# Side-chain swaps in a minibinder against profilin

A binder at this site on profilin from Hymenostomatida had to cover nonpolar side chains on a sheet and a neighboring helix while also accommodating the lysines, aspartate and histidine beside them. All structures here were predicted, and every binding outcome was computed from them rather than measured.

Target sequence: MSGWDQYVQYLTANQQVEYGLILGKTDGTIWASNVGLTTLYNNYQIDVEGQKANVNETANLLAAMNNNGVPTDPLCGIRIMNQKYYTVKYDADSQVWYLKKDHGGACIAITNQALVIGTFDITKKQQNGVAQNPGQVNKVVESLAATLKQAGY

Starting minibinder sequence: MKSKLSKEEQKDVREEMIFIFQILNPDFDPKNPSKIKKHLPLVKRILKDDYGDISEEELLEIYLQ

Predicted complex (target, then binder):
Amino acid sequence: MSGWDQYVQYLTANQQVEYGLILGKTDGTIWASNVGLTTLYNNYQIDVEGQKANVNETANLLAAMNNNGVPTDPLCGIRIMNQKYYTVKYDADSQVWYLKKDHGGACIAITNQALVIGTFDITKKQQNGVAQNPGQVNKVVESLAATLKQAGY
Amino acid sequence: MKSKLSKEEQKDVREEMIFIFQILNPDFDPKNPSKIKKHLPLVKRILKDDYGDISEEELLEIYLQ
Repeated sequence: MSGWDQYVQYLTANQQVEYGLILGKTDGTIWASNVGLTTLYNNYQIDVEGQKANVNETANLLAAMNNNGVPTDPLCGIRIMNQKYYTVKYDADSQVWYLKKDHGGACIAITNQALVIGTFDITKKQQNGVAQNPGQVNKVVESLAATLKQAGY
Repeated sequence: MKSKLSKEEQKDVREEMIFIFQILNPDFDPKNPSKIKKHLPLVKRILKDDYGDISEEELLEIYLQ
């Protein structure tokens, strides 16, 4: 088990997140996650009100990150694990990015080398029976990102 | 209210609005909302795909009922 895998275990503890991922900032590859993939889904088609588009989740996520959280492909938007997200707040000073999906959301903390991603779904329950929620996910993502930054990542 | 949304859909929309406001302000109190009107354009955009194009006035009415 790599050190990156241990960080993902911290994110996913007690089933507090739906998806916990650490991505390389430069290319968006998955360094570790609870999803068993090496990349996000980078080649699939969607139909938005009769208009077809191909989705590259990694490219769209990195482009929006570099555009203060604003999608550069407004039709595809920002998608993680085949779910669409909308930026709620992008804090350039703290390098934390908050997103909303239907009945859930995500927190993305940006370090020098990585994206630390925690998603949640309020229809999913933690080990203690409490629904997943943004406050807890924001806290754990931001805490891990602070640890990585202190270690020079 | 002139909404085409069902009562169940209106309940869902209100829950999503609370969620967005809590992301924007961790201290947001759903029972004593303040300063939510400035966020209604964002709420409208976020909810459009799942609930359709809901006016800011209707969003406010849904929240306050």

The 65-residue binder met profilin mainly through its first and second helices. Each candidate carried one swap in the baseline, meaning the best design up to that point.

## L to K at position 24

The candidate with L to K at position 24 was built from the starting design and was predicted to be the weaker binder. L24, in the binder's first helix, had rested against target V88. The lysine could not be placed reliably, but a charge probably suited that nonpolar neighbor poorly. L24 stayed.

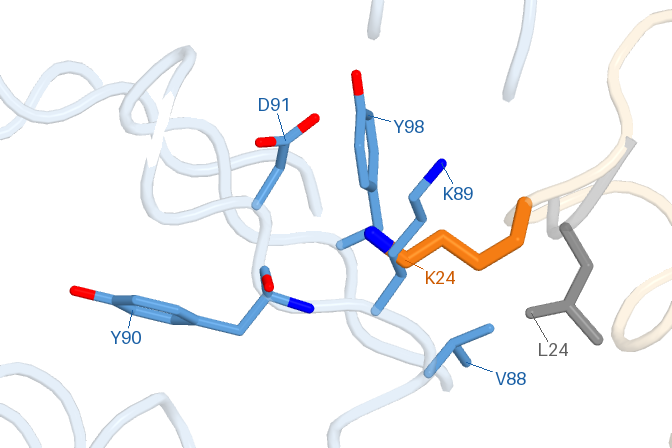
L to K at position 24, laid onto the earlier pose, with the old side chain gray, the new one orange and target V88, K89 and Y98 among the residues in blue. These views use one predicted model apiece and draw its polar contacts as dashes; only those that persist from model to model count as bonds in the text.

## E to D at position 16

With E to D at position 16, the binder was expected to hold the target about as before. E16, in the first helix, had formed a salt bridge with target K100 and both hydrogen-bonded to and packed against H103, despite the like charge of D102 nearby. The aspartate's contacts were uncertain, though keeping the negative charge may have been enough. The baseline kept E16.

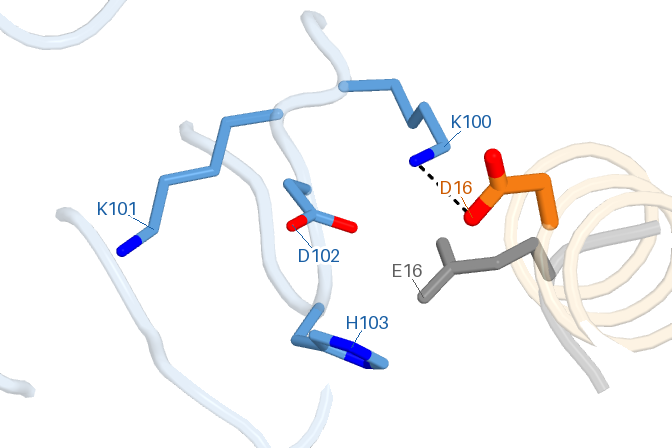
E to D at position 16, beside target K100, D102 and H103.

## I to Q at position 20

According to the structural model, I to Q at position 20 decreased binding. I20, in the first helix, had packed against target K100, a residue with a long hydrocarbon stem beneath its charge. No dependable pose emerged for the glutamine, but a polar amide was plausibly a poorer cover for that stem. The swap was dropped.

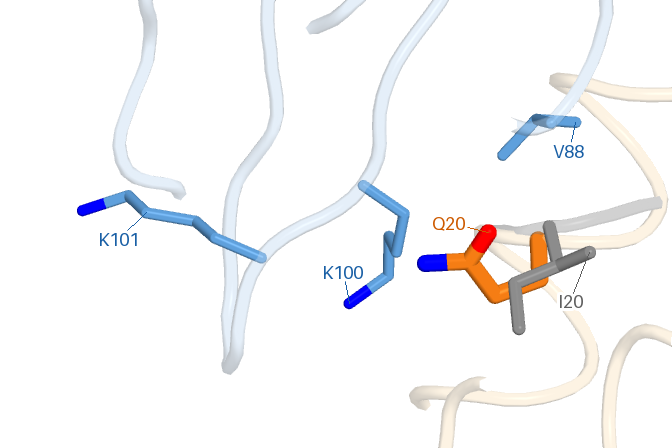
I to Q at position 20, laid onto the earlier pose near target V88, K100 and K101.

## D to V at position 49

The candidate with D to V at position 49 was expected to bind less avidly than the baseline. D49, in the second helix, had made a salt bridge with target K84 and a hydrogen bond to Y86. Valine's placement was unresolved, but its side chain could supply neither interaction, which likely explained the loss. D49 was retained.

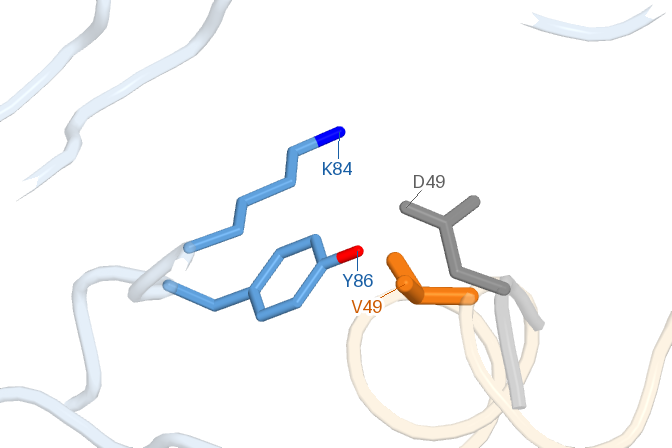
D to V at position 49, laid onto the earlier pose beside target K84 and Y86.

## D to S at position 49

Relative to the baseline, D to S at position 49 seemed to disfavor complex formation in the model. Serine, whose contacts remained uncertain, could in principle hydrogen-bond to target Y86, but it was shorter and had no charge to offer K84. Together with the valine result, this suggested that the position needed the carboxylate, and D49 stayed.

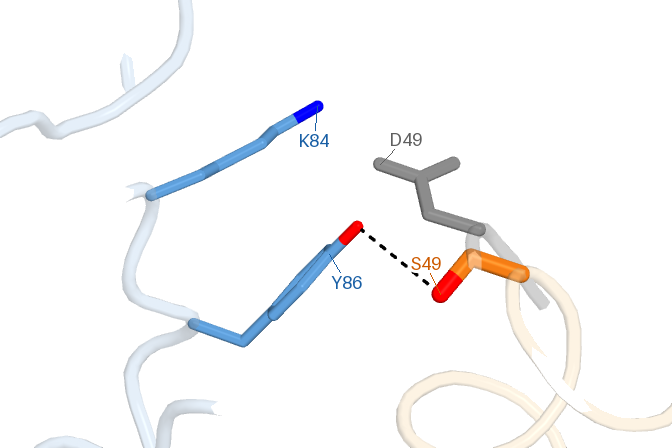
D to S at position 49, with target K84 and Y86.

## E to R at position 16

When E to R at position 16 was introduced, predicted binding weakened. Arginine removed the like-charge pairing with target D102, but it also replaced the salt-bridge partner of target K100 with a positive group. Without a trustworthy pose, the tentative reading was that pairing with K100 mattered more here. The swap was not kept.

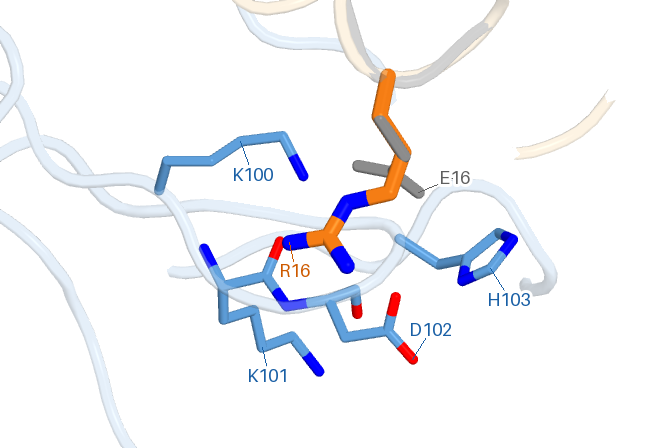
E to R at position 16, laid onto the earlier pose near target K100, D102 and H103.

## I to V at position 46

Built from the baseline, the candidate with I to V at position 46 was predicted to be neither stronger nor weaker. I46, in the second helix, had lain against target Y86 and K100. Valine, one carbon smaller and similarly branched, may have preserved enough of that packing, although the model left its position unclear. The baseline kept I46.

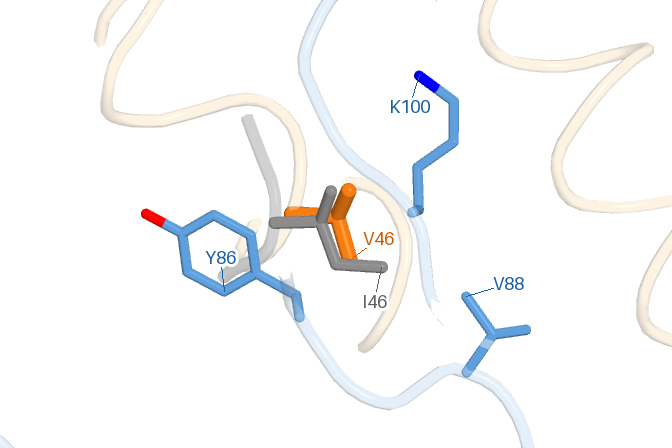
I to V at position 46, with target Y86, V88 and K100.

## D to K at position 50

Once D to K at position 50 was made, the binder was predicted to hold the target more tightly. D50, in the second helix, had pressed against target D102, putting negative charges side by side. K50 still packed there and now formed a salt bridge with D102. Turning repulsion into attraction was the likely source of the gain, and this candidate became the baseline.

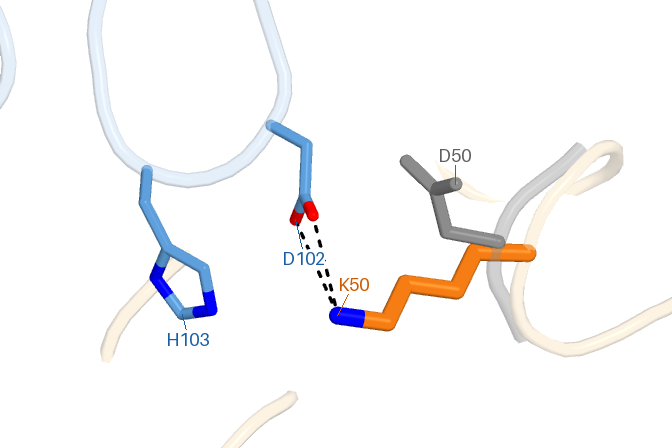
D to K at position 50, beside target D102 and H103.

## I to L at position 46

According to the model, I to L at position 46 decreased binding from the new baseline. Isoleucine had still been packing against target Y86 and K100, while leucine could not be located with confidence. Since valine had been tolerated and leucine matched isoleucine in size, branching next to the backbone may have mattered to the fit. I46 stayed.

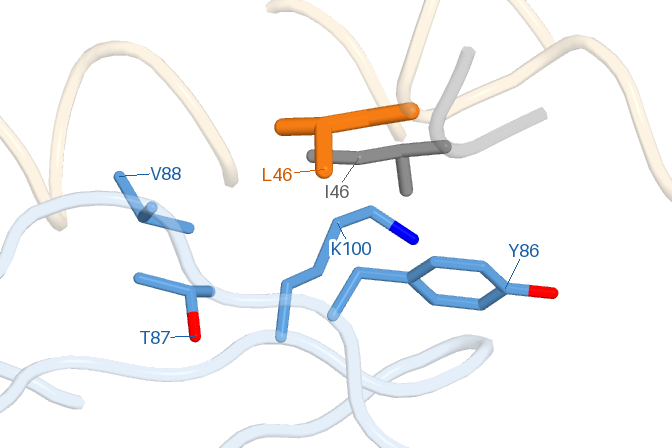
I to L at position 46, near target Y86, V88 and K100.

## E to H at position 16

The candidate with E to H at position 16 was expected to bind far less avidly than the baseline. Histidine's contacts were unresolved, but a largely neutral ring could not reproduce the salt bridge to target K100 and may also have disturbed the hydrogen bonding to H103. The swap was discarded.

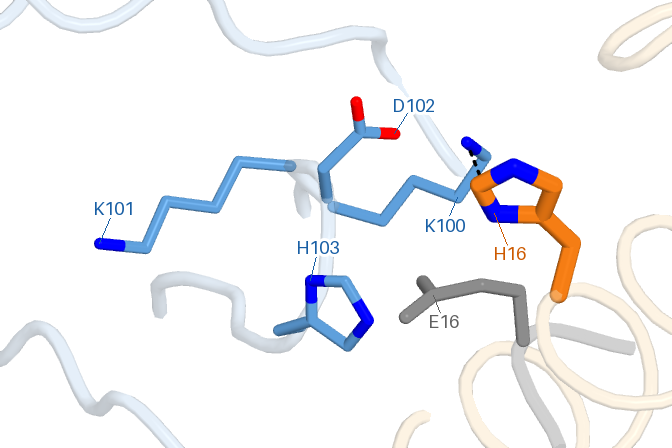
E to H at position 16, with target K100, D102 and H103.

## I to K at position 23

Relative to the baseline, I to K at position 23 seemed to strongly disfavor the modelled complex. I23, in the first helix, had nestled among target V88, Y98, K100 and P134. The lysine had no reliable pose, but putting a positive charge into this largely nonpolar patch, next to K100, was probably costly. I23 was retained.

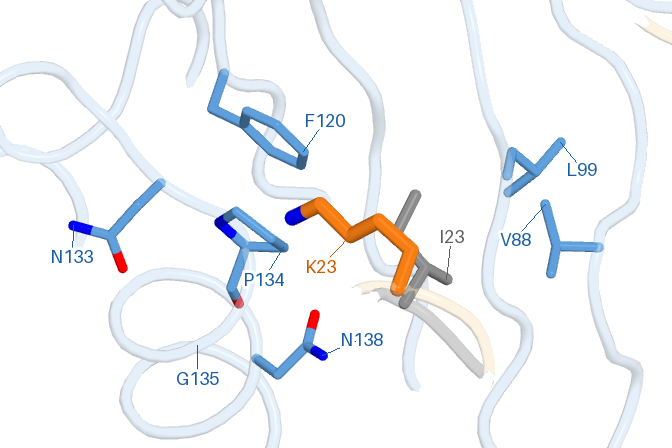
I to K at position 23, laid onto the earlier pose near target V88, F120 and P134.

## F to L at position 19

When F to L at position 19 was introduced, predicted binding improved greatly. In the baseline, F19 of the first helix had packed only against target I122. L19 kept that contact and also reached K100, H103, G104, F120 and P134, while binder I23 lost its contact with target Y98. The smaller aliphatic side chain apparently settled into a space that the flat ring could not use. This candidate, carrying L19 and K50, became the baseline.

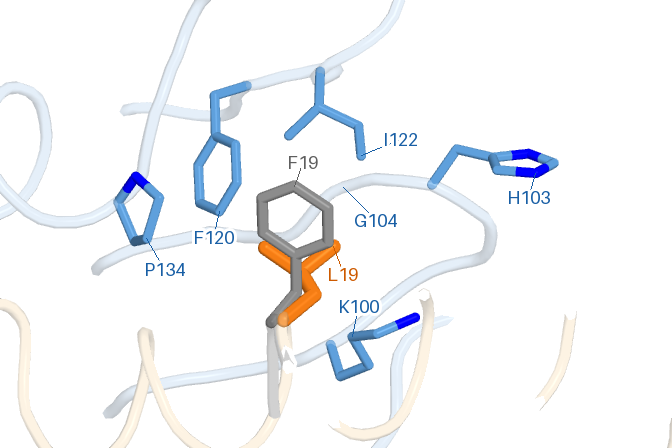
F to L at position 19, among target K100, H103, G104, F120, I122 and P134.

## I to A at position 46

The candidate with I to A at position 46, built from that baseline, was predicted to be a much weaker binder. Where isoleucine had packed against target Y86 and K100, alanine only grazed Y86. Read alongside valine and leucine, this suggested a need for both sufficient bulk and a suitable shape. I46 stayed.

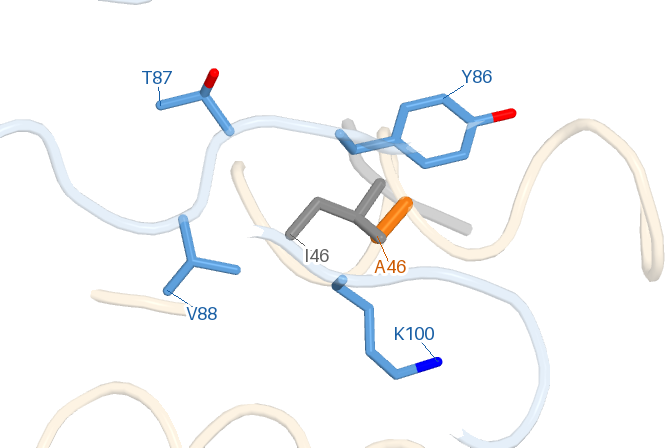
I to A at position 46, near target Y86, V88 and K100.

## L to A at position 24

With L to A at position 24, the binder was expected to hold the target much as before. Leucine's packing on target V88 gave way to faint contact with V88 and K89, and binder I23 regained target Y98. Bulk therefore seemed dispensable here, so the earlier lysine had more likely suffered from its charge than from lost packing. The baseline kept L24.

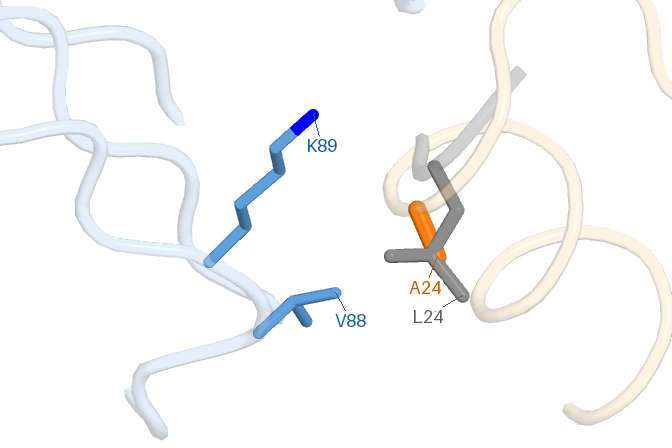
L to A at position 24, beside target V88 and K89.

## I to L at position 54

According to the structural model, I to L at position 54 left binding essentially unaffected. The position lay in a binder loop, and neither side chain made lasting contact with profilin, which probably accounted for the result. I54 was retained.

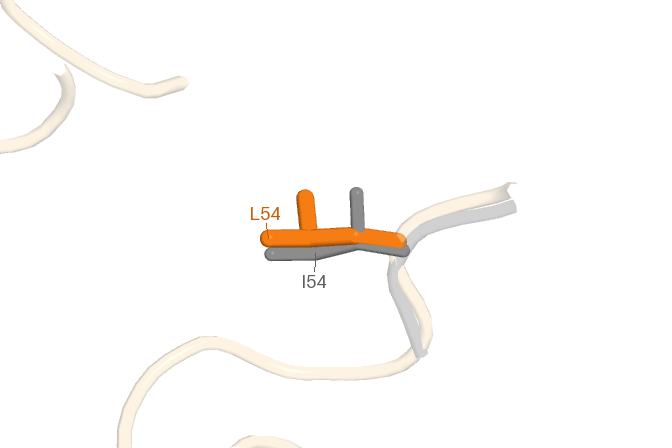
I to L at position 54, with no target residue close enough to be drawn.

## K to Y at position 4

The candidate with K to Y at position 4 was expected to bind about as well as the baseline. Neither lysine nor tyrosine consistently touched the target from this loop, so trading a charge for an aromatic ring apparently mattered little. K4 stayed.

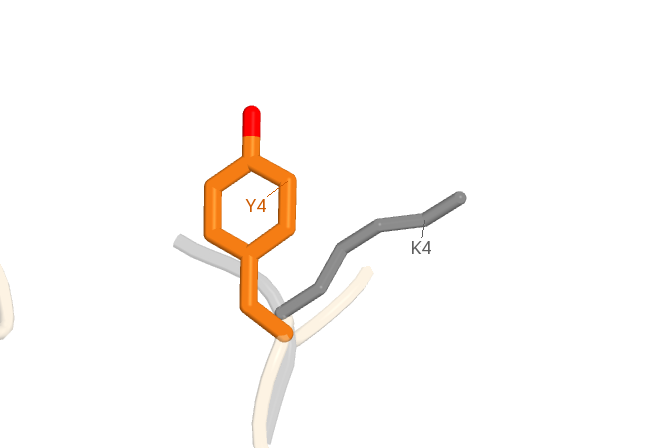
K to Y at position 4, with no target residue near enough to appear.

## E to L at position 16

Relative to the baseline, E to L at position 16 seemed to sharply disfavor complex formation in the prediction. E16 had packed against target K100 and H103, with a salt bridge to the former and a hydrogen bond to the latter's backbone. Leucine, which could not be placed reliably, could offer only packing. As with arginine and histidine, losing the carboxylate was the likely cause, and E16 stayed.

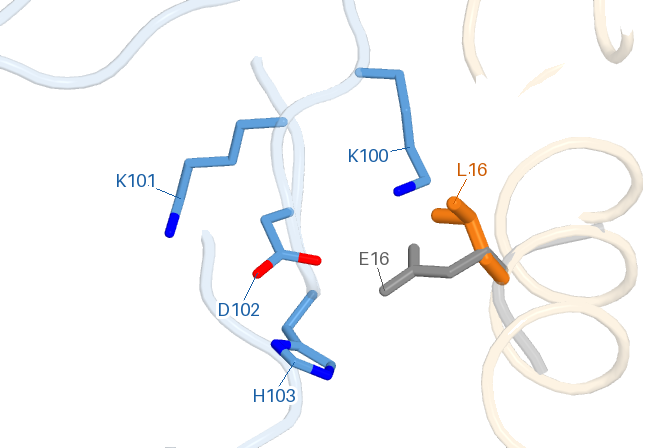
E to L at position 16, laid onto the earlier pose near target K100, D102 and H103.

## The design with F to L at position 19 and D to K at position 50

The best design carried these two swaps. It was predicted to bind far better than the start, and its interface was modelled with confidence.

Final sequence: MKSKLSKEEQKDVREEMILIFQILNPDFDPKNPSKIKKHLPLVKRILKDKYGDISEEELLEIYLQ

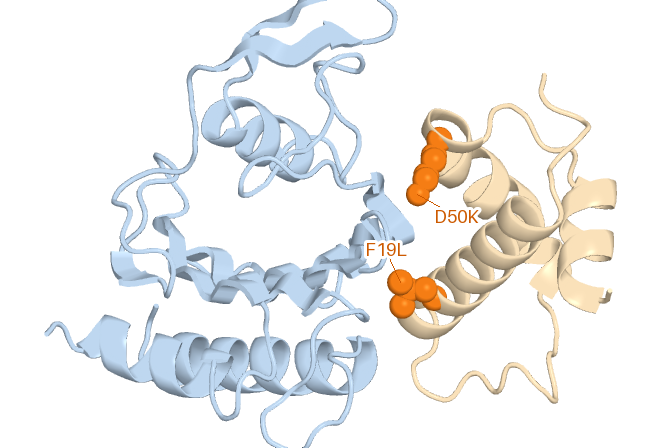
The whole final complex, with profilin pale blue, the binder pale orange and the changed side chains, L19 and K50, as orange spheres.

## What the predictions favored

The predictions favored aliphatic side chains at the center of the interface: leucine over phenylalanine at binder position 19, near target F120, I122 and P134, with I20 against target K100 and I23 against V88 and P134. Position 46, facing target Y86 and K100, did best with isoleucine or valine, while position 24 tolerated alanine.

Around that center, they favored complementary charges: an acid at binder position 16 for target K100 and H103, aspartate at 49 for K84 and Y86, and lysine at 50 for D102. The changes to avoid were removing the acid at 16 or 49, returning aspartate to 50, putting glutamine at 20 or lysine at 23 or 24, and using leucine or alanine at 46.